Swaps in a nanobody against SepF

The target is the cell division protein SepF from Marinitenerispora sediminis: MSITDAESLNSYHTLSQGDPAIRLTKALRYSPHDYQSAVSEISIRYREGRVISIDLSKMNPHQASRLVDFCSGMAAGSHGWIYRITDHAIIITPQG

The starting nanobody, numbered sequentially along its chain: EVQLVESGGGLVQAGGSLRLSCVASGITSGLLGMAWYRQPPGNERDWVATIGFLTTEYADSVKGRFTVSRDNAKNTLYLQMNSLEPEDTATYYCWDRFQRIWGQGTLVTVSS

Backbone model:
Amino acid sequence: MSITDAESLNSYHTLSQGDPAIRLTKALRYSPHDYQSAVSEISIRYREGRVISIDLSKMNPHQASRLVDFCSGMAAGSHGWIYRITDHAIIITPQG
Amino acid sequence: EVQLVESGGGLVQAGGSLRLSCVASGITSGLLGMAWYRQPPGNERDWVATIGFLTTEYADSVKGRFTVSRDNAKNTLYLQMNSLEPEDTATYYCWDRFQRIWGQGTLVTVSS
């Protein structure tokens, strides 16, 4: 059993910088397999001000769509941004 | 700001087809979750179809006849309408679920 989601999040060592442009170039990369763990980890890092690039290709489509809906609501409620970067990936950035 | 502009409506005979487009302009989120609604004359706005990040859903009345899709490079949402019936006559609107905005609508009239 690979416990990669929690360990992958724990291994995200990209330093958050104060400059917004630097924060975007230092985005955390995350490839979740599981909706509940992803919601928790994304919420924590987003509230810390981190930009997160999320590869959804390893989730089933319904869970991926639910996670995108969650991220969209979080960005809208906090005046952040969310973008589709590929057919299976998004990036989410807090406003500051 | 974001604007949605629908096009492709018109007059078509029953059994015919139309393809509606909804172009999003301005700063968008890449069409993360969009929907089509329609408002028949003198009636409320009814849900037609939803396109989520990787999923689609359809109202029972249009399943098998309508297909929703998008072209992310063009920020455009499509509704392909086949086997049209007079009861499909309505003004069709696109809805951006994240931005919570409506387009102005495009009229589809299906004649007998």

Every structure and outcome here comes from a model's predictions, and none from an experiment.

Let's talk about F53Y, which adds a hydroxyl to a ring in CDR2. It is predicted to hurt binding relative to the start. Neither design settles into a reliable position on the target, so contacts cannot tell us why.

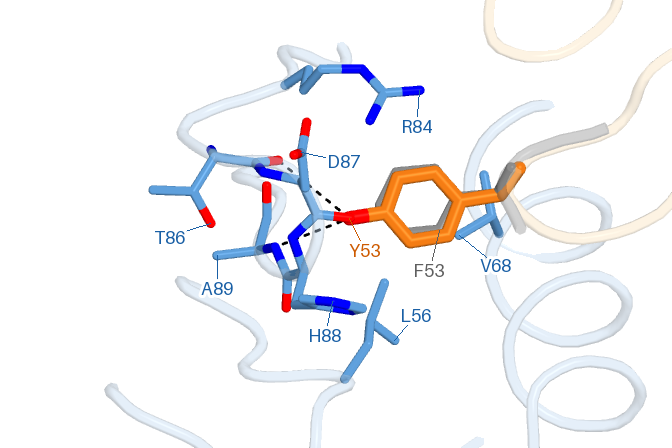
F53Y near target L56, V68 and R84, with the old side chain gray, the new one orange and target residues blue. These views use one predicted model apiece and draw its polar contacts as dashes; only those that persist from model to model count as bonds in the text.

If we introduce F53I and L54H together in CDR2, we see looser predicted binding. One swap removes a ring and the other adds polarity, but the placement remains uncertain and their effects cannot be separated.

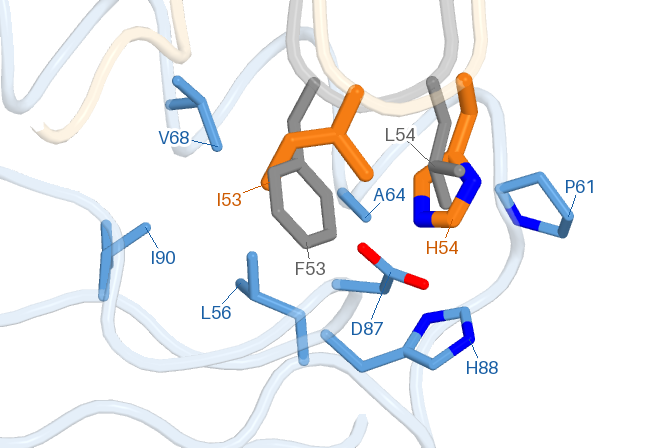
F53I and L54H near target L56, P61 and H88, with the old binder laid onto the new pose.

The mutant L32F, which enlarges a hydrophobic side chain in CDR1, is classed as reducing predicted affinity. There is still no dependable interface to interpret.

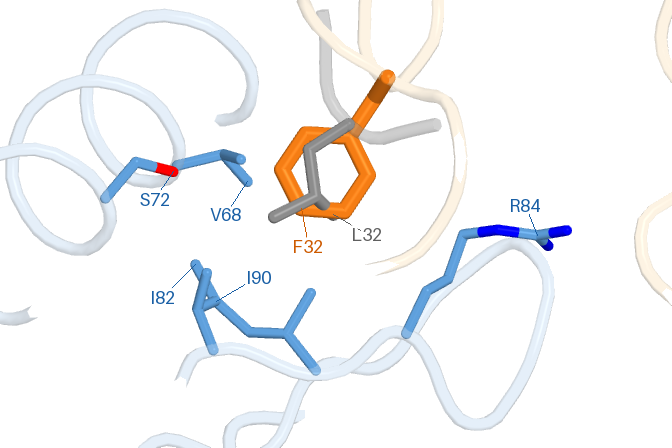
L32F near target V68, I82 and R84.

From what the model says, S29T in CDR1 likely has little effect on binding. The added methyl leaves the placement unresolved, and the start remains the running best.

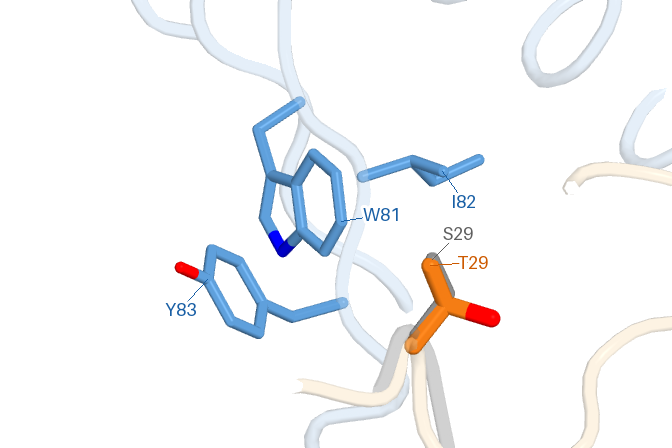
S29T near target W81, I82 and Y83.

Carrying T28V in CDR1 and G52R in CDR2, the binder is greatly improved in predicted binding. A well-defined complex now appears. The binder's R52 lies against target S65 and forms a salt bridge with D69 on the same helix, while its V28 just grazes target Y83. Pairing opposite charges plausibly anchors the loop, although neither swap is tested alone. This mutant becomes the running best.

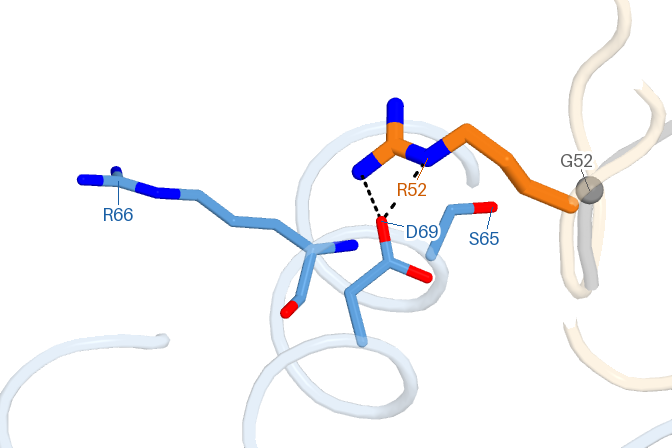
G52R near target S65, R66 and D69.

Now consider L32F on this new background. It is predicted to hurt binding. Like leucine, the phenylalanine contacts target V68, I82 and R84. Elsewhere, binder F98 gains contact with target G73 and binder I27 leaves target W81. The larger ring may fit less comfortably between helix and strand, but the contacts do not settle this.

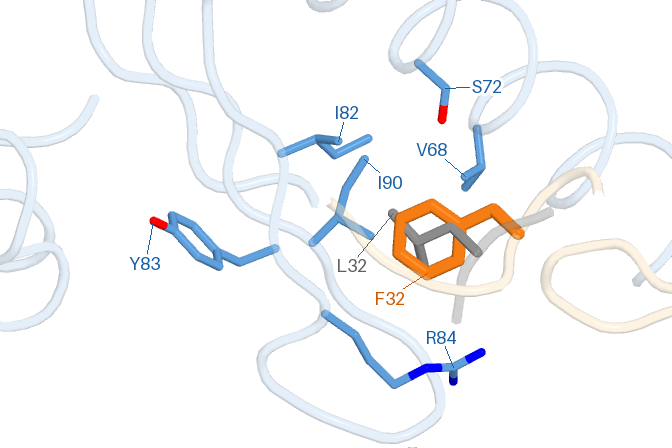
L32F near target V68, S72, I82 and R84.

If we introduce V28T in CDR1 with T55G in CDR2, predicted binding becomes much looser. The model can no longer place the binder with confidence. Binder V28 only brushed target Y83, whereas T55 rested against target P61 and H62 and hydrogen-bonded to S65 through both backbone and side chain. Glycine removes that hydroxyl and makes the loop more flexible, a plausible cost, though V28T may contribute too.

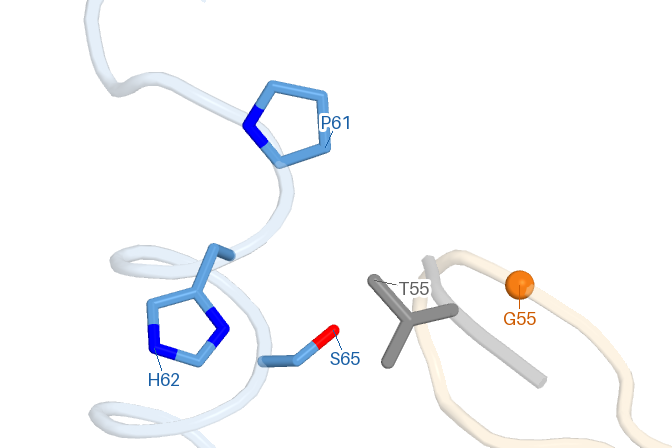
T55G near target P61, H62 and S65.

The mutant G33N, in CDR1, is classed as strongly enhancing predicted affinity. Glycine made no lasting contact, while asparagine hydrogen-bonds to target D69, an amide donor suiting a carboxylate acceptor. Binder S29 and N72 gain hydrogen bonds with target R84, and F98 reaches target G73. In exchange, binder R97 loses its salt bridge to D69, F53 its backbone bond to R84, and I27 its contact with target W81. The new bond to D69 probably helps, as part of this wider rearrangement. G33N joins the running best.

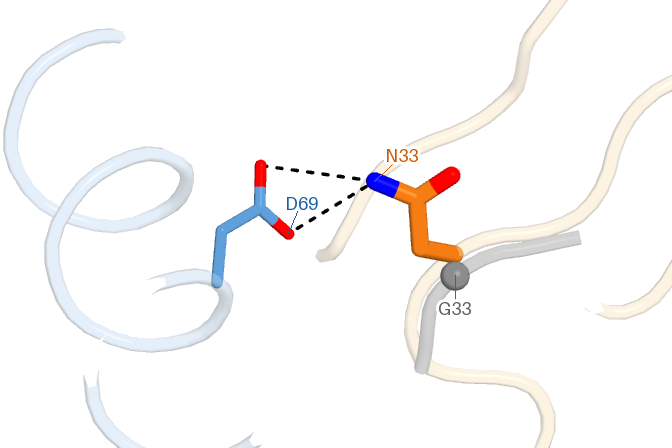
G33N near target D69.

From what the model says, G30D in CDR1 likely enhances binding. Glycine's backbone bonded to target R84. Aspartate instead pairs backbone to backbone with target I82, lies against Y83 and hydrogen-bonds to the backbone of R84, with no salt bridge modelled. Binder V28 gains contact with target W81 and a backbone bond to Y83, and F53 recovers its bond to R84, while binder S29, L32 and N72 lose their contacts with R84. The loop seems to sit better along the target's strand, and G30D is carried forward.

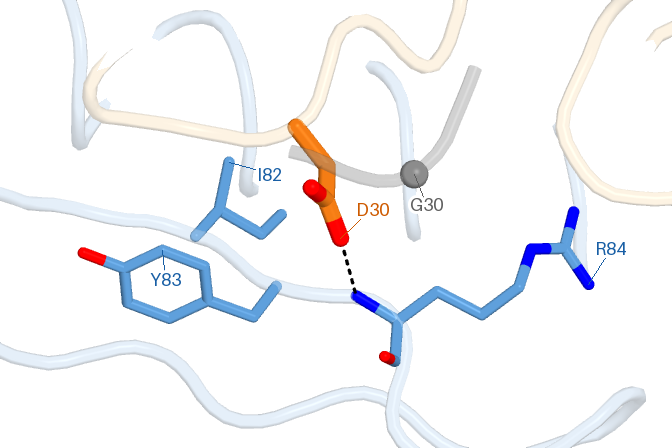
G30D near target I82, Y83 and R84.

Carrying S29D in CDR1, the binder is impaired in predicted binding relative to the running best. Serine rested on target I82 and hydrogen-bonded to its backbone, but aspartate hardly reaches it. Binder V28 trades its bond to target Y83 for one with I82, and D30 loses its backbone pairing with I82. A new contact between binder F53 and target A64 does not compensate. A charged group here probably unsettles the loop's alignment with the strand.

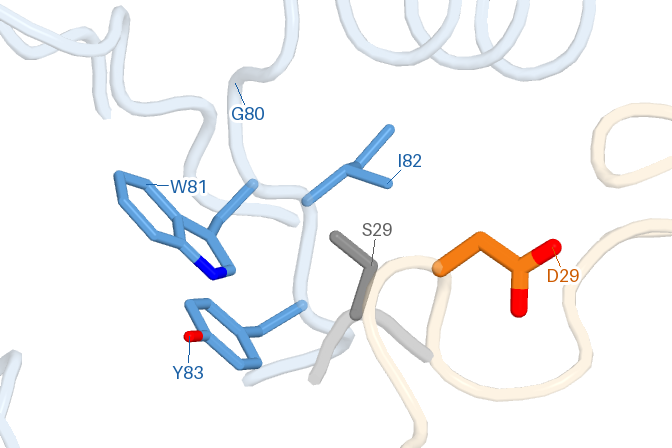
S29D near target W81, I82 and Y83.

Let's turn to D30V. It is predicted to hurt binding. Valine keeps none of aspartate's contacts with target I82, Y83 and R84. Binder V28 also loses its bond to target Y83 and F53 its contact with target A89, although N72 now touches target R84. A nonpolar side chain cannot accept aspartate's hydrogen bond, which may be what steadies the loop.

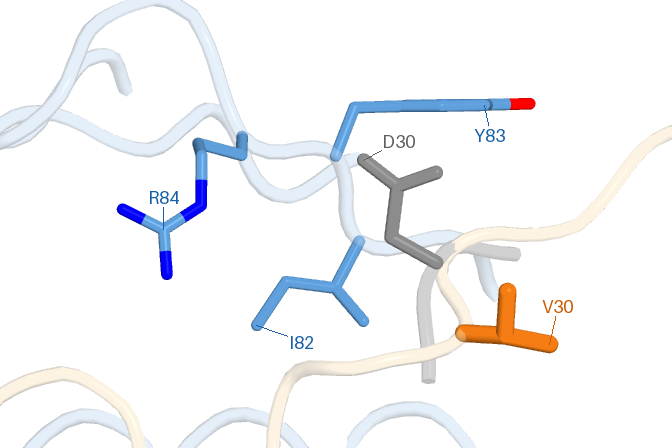
D30V near target I82, Y83 and R84.

If we introduce L32Y in CDR1 and F98V in CDR3, we see far looser predicted binding. The complex loses its defined arrangement. Binder L32 had nestled against target V68 and I82, and F98 had covered target D69, S72 and G73. Crowding at the first site and lost coverage at the second are both plausible causes.

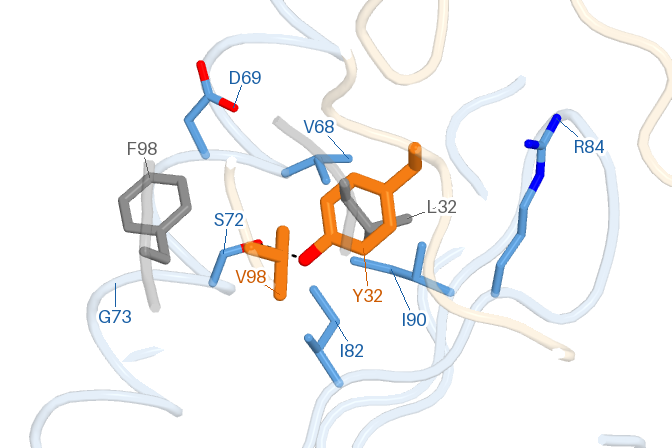
L32Y and F98V near target V68, S72, G73 and I82.

The mutant D30A is classed as reducing predicted affinity. Alanine only skims target I82, giving up aspartate's hydrogen bonds and its contact with Y83. Binder V28 and S29 lose their hydrogen bonds to the strand as well. Since glycine, valine and alanine all fare worse than aspartate, its polar group probably matters more than size alone.

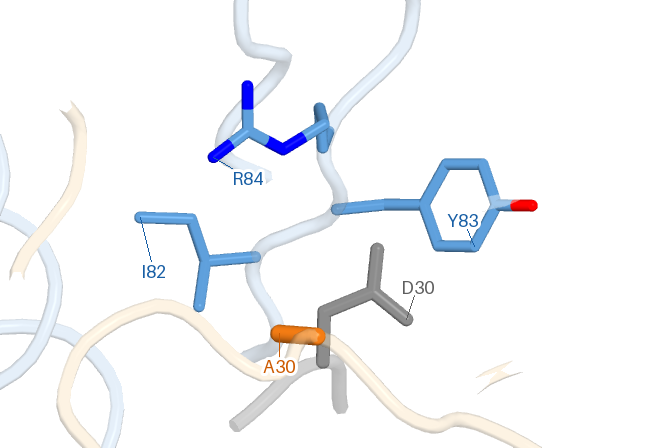
D30A near target I82, Y83 and R84.

From what the model says, N33D in CDR1 with F53L in CDR2 likely diminishes binding sharply. No trustworthy placement remains. N33D replaces a hydrogen-bond donor to target D69 with a like charge. F53L shrinks a ring that fitted among target L56, S65, V68, R84, H88, A89 and I90. Either could account for the loss.

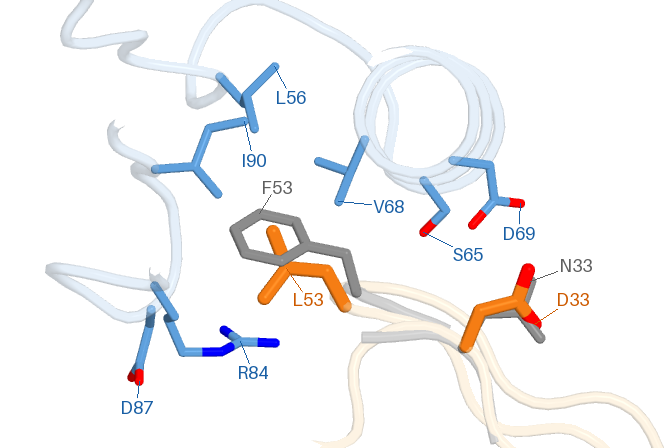
F53L and N33D near target L56, V68, D69 and I90, with the mutant laid onto the earlier design's pose.

Carrying R52S and L54F, both in CDR2, the binder is severely impaired in predicted binding. Its position again becomes uncertain. Serine cannot supply arginine's salt bridge to target D69. Phenylalanine adds bulk where leucine touched target P61 and H88 and made a backbone bond to S65. We cannot apportion the damage between them.

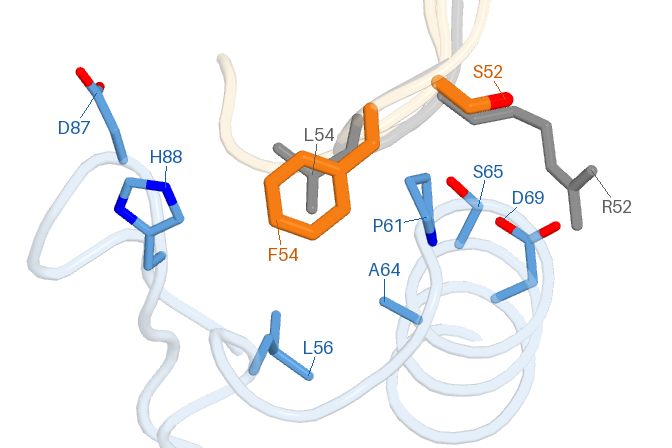
L54F and R52S near target P61, S65, D69 and H88.

Let's talk about R97Q and F98D, both in CDR3. Together they are predicted to hurt binding greatly. The model finds no convincing complex. Binder R97 had only a glancing contact with target D69, while F98 lay across D69, S72 and G73. Removing a positive charge and replacing a ring with a negative one probably both suit this acidic spot poorly, though neither swap is isolated.

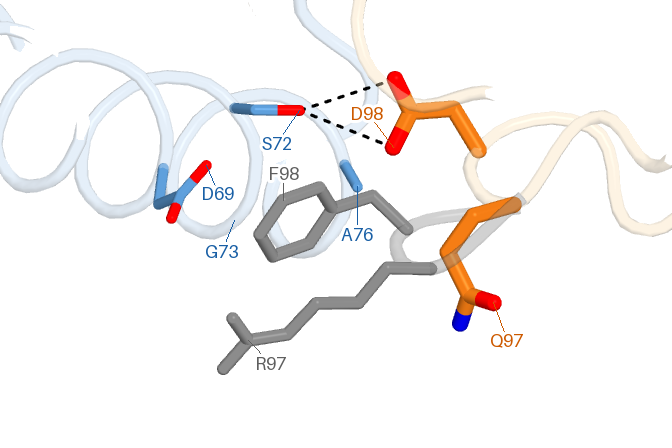
F98D and R97Q near target D69, S72 and G73.

If we introduce F98M in CDR3, predicted binding becomes much looser. Methionine keeps contact with target S72 but loses D69 and G73. Over in CDR1, binder V28 lets go of target W81 and Y83, and D30 loses its backbone pairing with target I82. Hydrophobicity alone seems insufficient here. A flat ring may be needed to cover the helix where glycine leaves it open, which also fits the mutants containing F98V and F98D.

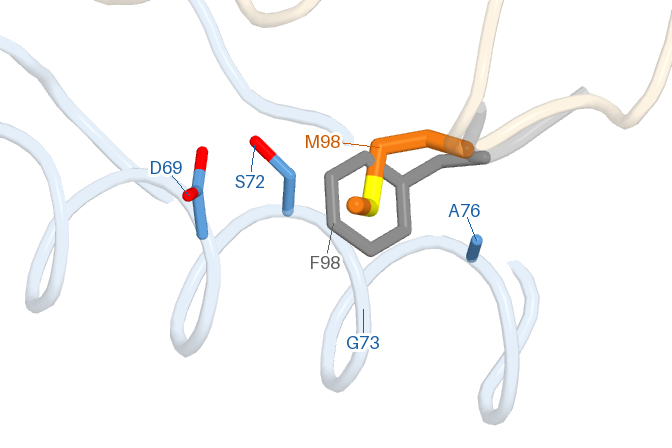
F98M near target D69, S72 and G73.

The best design overall carries T28V, G30D, G33N and G52R, and is predicted to bind far better than the start, with a confidently modelled interface: EVQLVESGGGLVQAGGSLRLSCVASGIVSDLLNMAWYRQPPGNERDWVATIRFLTTEYADSVKGRFTVSRDNAKNTLYLQMNSLEPEDTATYYCWDRFQRIWGQGTLVTVSS

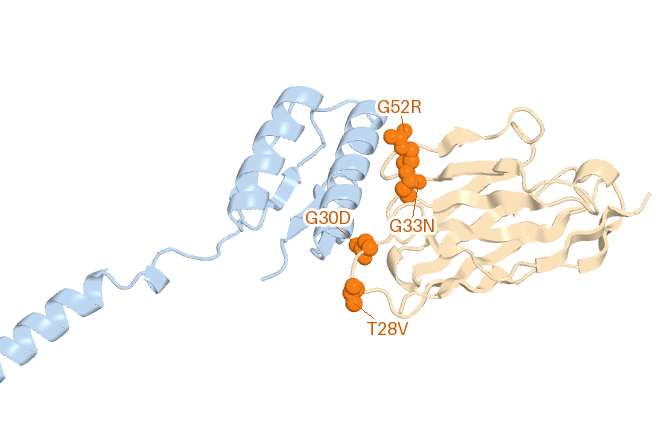
The final complex, with the target pale blue, the binder pale orange and side chains that differ from the start as orange spheres.

The predictions favor a binder that holds both the target's helix around S65 to G73 and its strand from W81 to R84. On the helix, target D69 suits a positive charge and a neutral hydrogen-bond donor, supplied by binder R52 and N33. Binder F98 covers target S72 and G73 with an aromatic ring, and T55 offers a hydroxyl to target S65. Along the strand, the predictions favor aspartate at binder position 30 and a small, neutral hydroxyl side chain at 29, with V28 resting on target W81. Hydrophobic L32 and F53 bridge helix and strand, and L54 lies beside them against target P61 and H88, although the evidence for keeping F53 and L54 comes mostly from paired swaps.

The clearest things to avoid are replacing the ring at binder position 98 with a flexible chain, enlarging L32 to an aromatic residue, putting an acid at 29, and making 30 nonpolar. Paired swaps also caution against placing negative charge near target D69 or stripping the side chains from binder R52 and T55. The binder's framework R70 remains close to the like charge of target R84, a possible repulsion that no mutant tests.